Mutating a minibinder against a bacterial VOC domain protein

The target is a bacterial VOC domain-containing protein, possibly a single domain of it. Its site spans several strands and their neighboring loops.

Target sequence: MNDAPPHSIAAILPCSDLDASTAFYEKLGLSVVSDYGSYRLLEDGKGWQLHLTNESQPTWPERDQNPFGLYLYTERVADLAGAVRDAILGPVKAPTHKPWGMYEFALSDPDETLVRVGWPSRLME

Starting binder, 90 residues: GLEEKKEKFQEIAFQLLEVINLLASDDEEVEKAKDELKEMVENIKGMSESELKKEKKRLIEILELLDRASGTDKSLIVKLDEIFEKLKKL

In silico complex, binder last:
Amino acid sequence: MNDAPPHSIAAILPCSDLDASTAFYEKLGLSVVSDYGSYRLLEDGKGWQLHLTNESQPTWPERDQNPFGLYLYTERVADLAGAVRDAILGPVKAPTHKPWGMYEFALSDPDETLVRVGWPSRLME
Amino acid sequence: GLEEKKEKFQEIAFQLLEVINLLASDDEEVEKAKDELKEMVENIKGMSESELKKEKKRLIEILELLDRASGTDKSLIVKLDEIFEKLKKL
Repeated sequence: MNDAPPHSIAAILPCSDLDASTAFYEKLGLSVVSDYGSYRLLEDGKGWQLHLTNESQPTWPERDQNPFGLYLYTERVADLAGAVRDAILGPVKAPTHKPWGMYEFALSDPDETLVRVGWPSRLME
Repeated sequence: GLEEKKEKFQEIAFQLLEVINLLASDDEEVEKAKDELKEMVENIKGMSESELKKEKKRLIEILELLDRASGTDKSLIVKLDEIFEKLKKL
């Protein structure tokens, strides 16, 4: 009866190596829900949707100049930080309370996409 | 003491100025922050503890501004995180 897809959005992310990118996002709690070879759909089951593709090599700037970023909101921010501790950017390898009101950490995916993961500081105990 | 705290404020202001130079932004708020940081460095030696408390609030506001202006530039985000860790200790 209510089999309609949700009113939602998914990011489509170019990847130079689908397996590497899949493994990266699996550490953040996403899982492959469809695999079409050069195109994979990933979801966390709670609202995150991501499509990974290596269908073509994009003509992006140098990898260290990737202009795109993702912000992933989750109350599980501390648990996820533990899973990816060594990859966390900056001097503190854990989430920190930022002056803009978020408890968050940041990391870089295999194609240099900025990924921030956070939750409002006021909602953390 | 107070003189050591002033030295750390000055160090942080110079580090924020470096981030502004790397941003190369023509944004009016970034230019205003640049001018405020230069003025802070010029005046820091004569500041009271009360004035330093106000300056800390302003440094935090500037750090927030520069984080937004950095967008997805990971090297600038890392520099700002380092500066914030120092600023929290003041």

At the site, target L89 and L114 offer nonpolar surface near the acidic E112, while P99 and W100 occupy a loop near the basic K98 and R116. The binder faces them with helices 3 and 4 and the intervening loop. All structures and outcomes here come from a predictive model, and no binding has been measured. Mutated positions always belong to the binder.

1. The first variant changes V to A at position 41, E to M at 64, K to V at 74 and V to T at 78. Initially, position 41 has no steady contact, 64 touches target P99, 74 meets target L89, S108, E112 and L114, and 78 rests on target L89 and G90. The predicted verdict is an improved binder, which becomes the working design. M64 also reaches target W100, V74 keeps both leucines, and T78 loosens its contact. Placing nonpolar side chains against nonpolar surface plausibly helps, though no mutation is isolated.

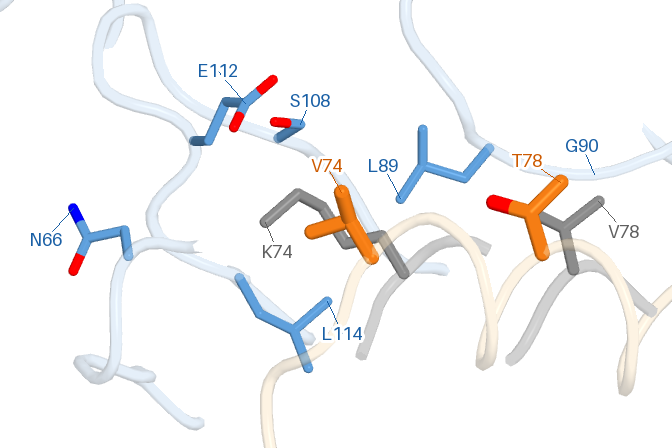
K to V at 74 and V to T at 78 near target L89, G90 and L114, with old side chains gray, new ones orange and target residues blue. The close-ups each come from a single predicted structure, whose polar contacts are dashed; the text counts only contacts that most of the models share.

2. Next come D to E at position 67, F to H at 84 and E to D at 85. D67 lies against target W100 and forms a salt bridge with target R116, F84 touches target P99, and E85 meets target P91 and V92. Together, the mutations likely disfavor complex formation strongly and are dropped. The binder cannot be placed reliably, so contacts offer no explanation.

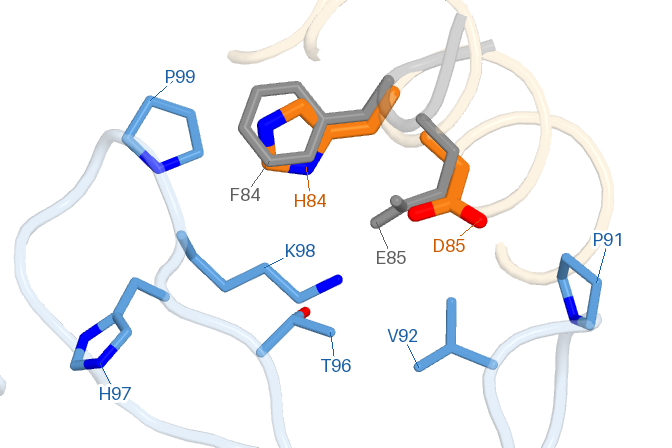
F to H at 84 and E to D at 85 near target P91, V92 and P99.

3. In helix 4, I to V at position 77 accompanies D to E at 81. I77 touches target R116, and D81 pairs with target K98. In the computational screen, this combination is predicted to strengthen binding, and it is kept. V77 rests on target L114, E81 retains the salt bridge, and binder F84 gains contact with target K98. The smaller nonpolar residue and longer acid may seat the helix better.

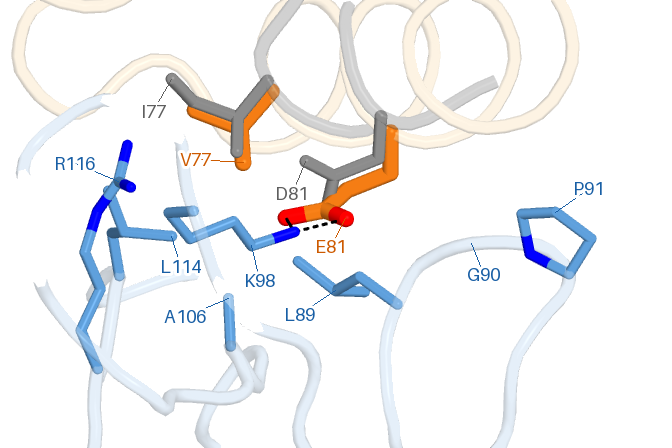
I to V at 77 and D to E at 81 near target K98, L114 and R116.

4. This variant changes M to H at position 64, which covers target P99 and W100, and E to G at 85, which touches target P91 and V92. The pair appears highly detrimental to predicted binding and is discarded. H64 keeps only the tryptophan contact, and G85 just grazes the valine. Lost packing and glycine's poor helix propensity may both contribute.

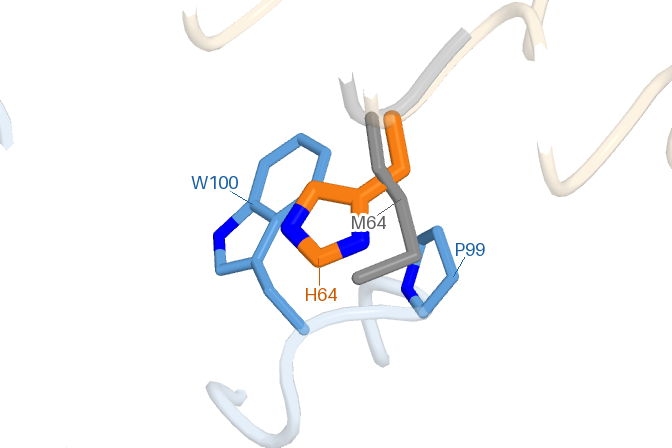
M to H at 64 beside target P99 and W100.

5. The mutations are L to Y at position 63, V to I at 74 and F to Y at 84. L63 only brushes target P99 and W100, V74 sits among target L89, S108, E112 and L114, and F84 lies on target K98 and P99. With these changes, the binder likely ranks above the working design, and replaces it. Y63 presses against target P99 and W100 and hydrogen bonds to target K98, Y84 adds a hydrogen bond to the target H97 backbone, and I74 keeps the same neighbors. Tyrosine may suit this region by combining a broad ring with a polar tip.

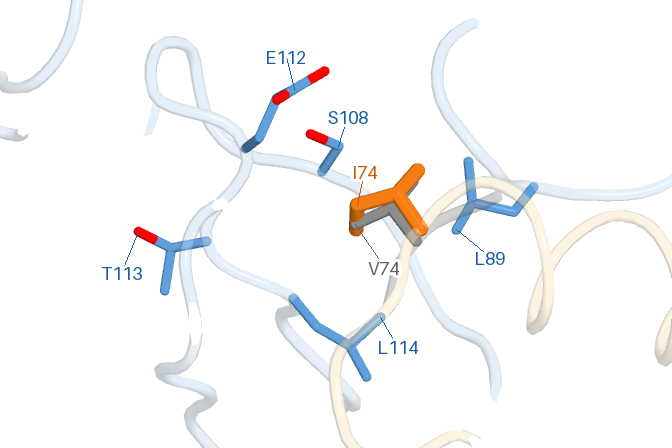
V to I at 74 among target L89, S108, E112 and L114.

6. Here G to Q at position 71 joins E to D at 81. G71 grazes target L114, while E81 touches target L89 and pairs with target K98. The predicted verdict is an impaired binder, so neither is kept. Q71 makes little contact. D81 holds the salt bridge but leaves target L89, and binder Y84 loses its hydrogen bond, suggesting that the acid's reach matters.

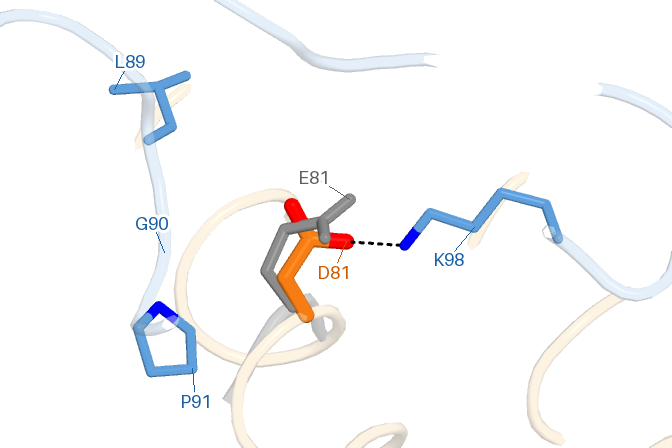
E to D at 81 near target L89 and K98.

7. The variant combines E to K at position 29, E to N at 55 and E to Y at 85. Only E85 has steady contacts, with target P91 and V92. The set likely leaves complex formation about unchanged and is not adopted. Y85 touches the same residues, so its ring seems to add little.

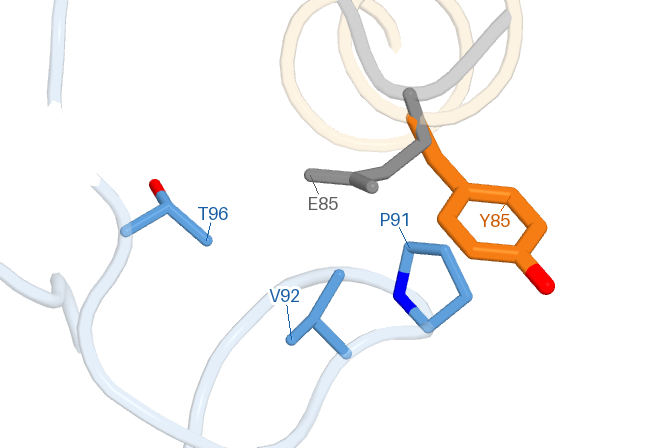
E to Y at 85 near target P91 and V92.

8. Helix 4 receives E to D at positions 81 and 82, Y to N at 84 and K to R at 88. E81 engages target L89 and K98, E82 touches target P91, Y84 spans target H97 to P99, and K88 brushes target T96. The screen predicts much weaker binding, and the working design stands. The salt bridge survives, but D81 leaves target L89, N84 makes only glancing contacts, and binder E85 loses target P91. Reduced packing along the helix is a plausible cause.

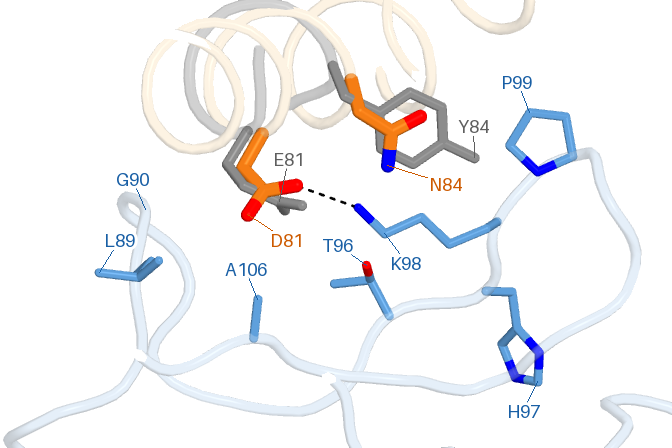
E to D at 81 and Y to N at 84 near target L89, H97, K98 and P99.

9. The changes are M to F at position 47, D to N at 73 and I to V at 74. M47 has no steady contact, D73 touches target Q65, and I74 occupies the patch around target L89 and L114. They appear inconsequential for predicted binding and are set aside. N73 and V74 keep the same partners, which may explain the tolerance, although binder T72 loses target L114.

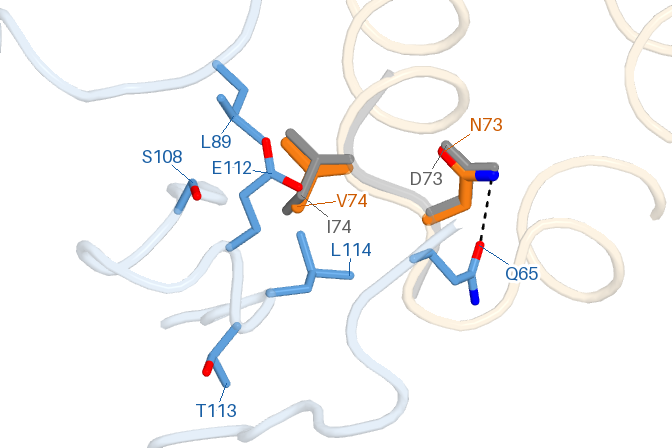
D to N at 73 and I to V at 74 near target Q65, L89 and L114.

10. This variant has I to F at position 60, D to E at 67, T to E at 78 and E to K at 82. I60 touches target P99, D67 engages target W100 and R116, T78 grazes target L89 and G90, and E82 meets target P91. The binder likely ranks below the working design and is dropped. E67 keeps its partners and E78 gains a hydrogen bond to the target G90 backbone, but F60 and K82 largely lose their proline contacts. Those losses may outweigh the gain.

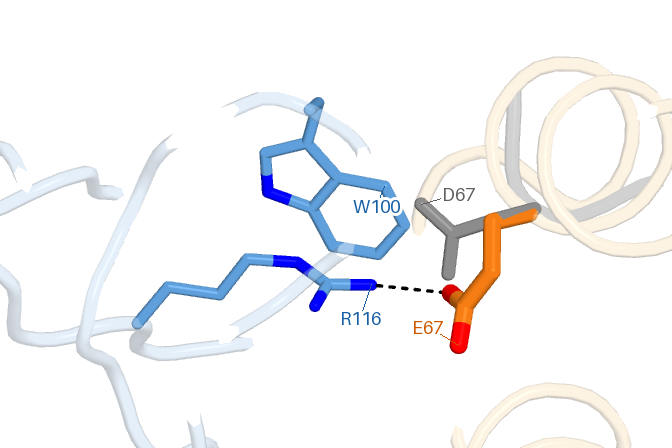
D to E at 67 beside target W100 and R116.

11. Next are Y to W at position 63, T to N at 72, I to R at 74 and V to I at 77. Y63 engages target K98 to W100, T72 lies along target N66 to F68, and T72, I74 and V77 all touch target L114. The predicted verdict is a severely impaired binder, which is discarded. W63 lacks the hydrogen bond to target K98, N72 rearranges the backbone hydrogen bonds, and I77 adds target L89. R74 forms a salt bridge with target E112 but leaves both leucines, possibly a poor exchange.

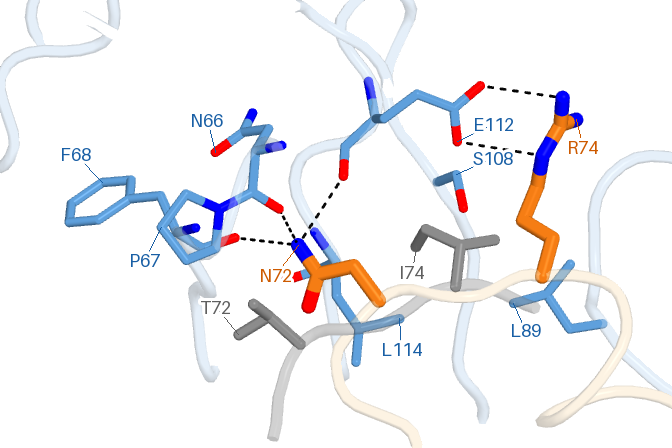
T to N at 72 and I to R at 74 near target P67, L89, E112 and L114.

12. D to G at position 73, which touches target Q65, is paired with E to Y at 85, which meets target P91 and V92. The pair likely has little effect on complex formation and is not retained. Y85 keeps its neighbors. Binder I74 and S75 gain hydrogen bonds to target D64, while binder T72 loses its bond to target P67 and its contact with target L114. These shifts may cancel.

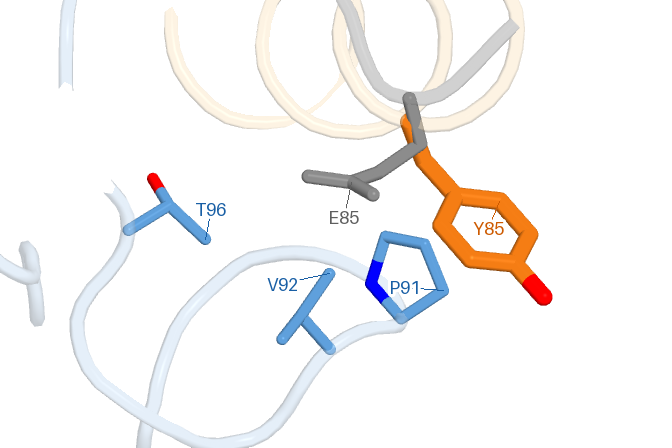
E to Y at 85 beside target P91, V92 and T96.

13. The mutations are F to L at position 9, R to E at 58, I to K at 74 and Y to D at 84. F9 and R58 lack steady contacts, I74 covers target L89 and L114, and Y84 spans target H97 to P99. The screen predicts weaker binding, so none is kept. K74 hydrogen bonds to the target backbone but leaves target L89. D84 bonds to target T96 and pairs with target K98, which loses its bond to binder Y63. The new polar contacts may not repay the lost packing.

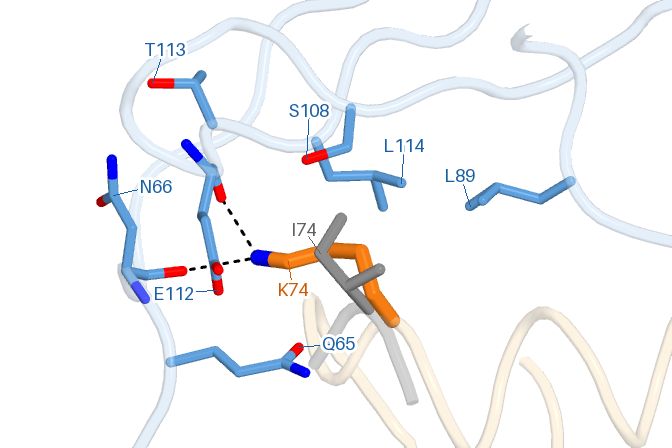
I to K at 74 near target N66, L89, E112 and L114.

14. This variant changes I to Y at position 60, I to K at 74 and T to F at 78. I60 touches target P99, I74 covers both target leucines, and T78 skims target L89 and G90. The set appears highly detrimental to predicted binding and is dropped. The new residues still reach those partners, but binder V77, E81 and E85 lose target L114, L89 and P91, respectively. A partly buried charge at 74 or added bulk at 78 may displace helix 4.

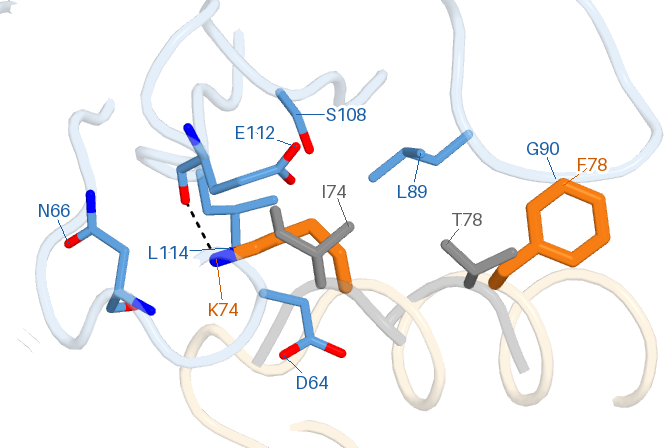
I to K at 74 and T to F at 78 near target L89, G90 and L114.

15. L to S at position 37, which has no steady contact, accompanies I to V at 74, amid target L89, S108, E112 and L114. The binder likely ranks alongside the working design, which stays. V74 keeps all these neighbors, suggesting that either branched nonpolar residue serves.

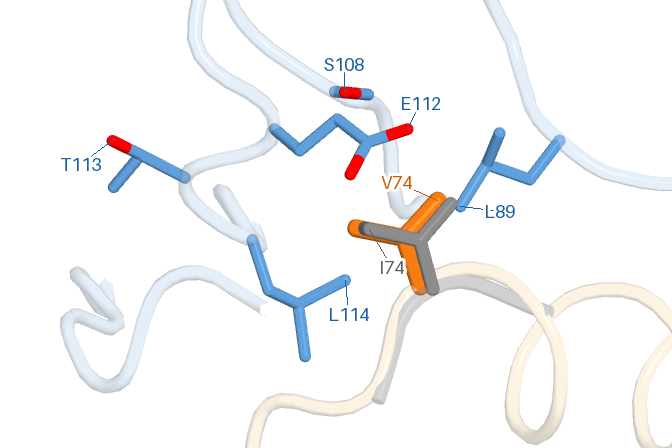
I to V at 74 among target L89, S108, E112 and L114.

16. The changes are D to W at position 67, E to A at 81, Y to H at 84 and E to K at 85. D67 and E81 pair with target R116 and K98, Y84 spans target H97 to P99, and E85 touches target P91 and V92. The predicted verdict is a greatly impaired binder, and it is discarded. No dependable bound arrangement emerges. Removing acids opposite basic target residues is a possible cause.

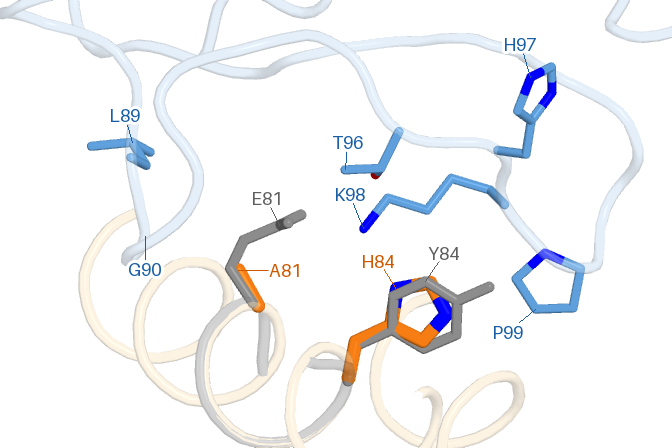
E to A at 81 and Y to H at 84, overlaid on the working design's pose near target L89, K98 and P99.

17. This variant has D to E at position 35, I to V at 74 and Y to D at 84. D35 has no steady contact, I74 covers the target leucines, and Y84 lies along target H97 to P99. The set likely leaves complex formation essentially unaffected and is not adopted. V74 keeps its neighbors, while D84 bonds to target T96 and pairs with target K98, perhaps compensating for the missing ring. Variant 13 also carries D84, so its decline more likely involves K74 or its mutations outside the interface.

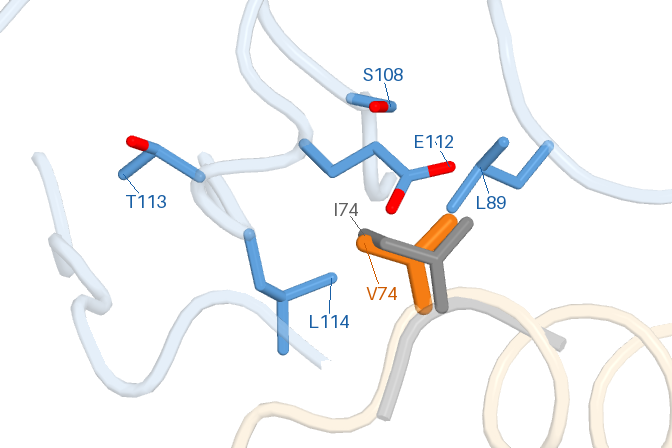
I to V at 74 beside target L89, S108, E112 and L114.

The best design overall is variant 5, which also carries forward the changes from variants 1 and 3, with isoleucine now at position 74. Its interface is modelled confidently, and it is predicted to bind far better than the starting design.

Final sequence: GLEEKKEKFQEIAFQLLEVINLLASDDEEVEKAKDELKEMAENIKGMSESELKKEKKRLIEIYMLLDRASGTDISLVTKLEEIYEKLKKL

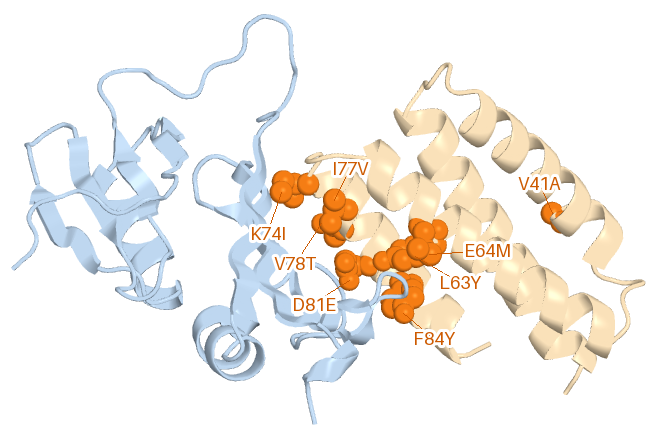
The final complex, with the target pale blue, the binder pale orange and side chains that differ from the start as orange spheres.

Against this target, the predictions favor isoleucine or valine at binder position 74, covering target L89 and L114, with valine nearby at 77. They favor nonpolar and aromatic residues around target P99 and W100, supplied by binder I60, Y63 and M64. Acids at binder positions 67 and 81 complement target R116 and K98, with glutamate preferred at 81, while binder T72 hydrogen bonds to the target backbone. Position 84 accepts tyrosine or aspartate, and 85 accepts glutamate or tyrosine. The predictions argue against lysine or arginine at 74, removal of the paired acids, and loss of packing against target P91 and P99. Because every variant combines mutations, these preferences at single positions remain inferences.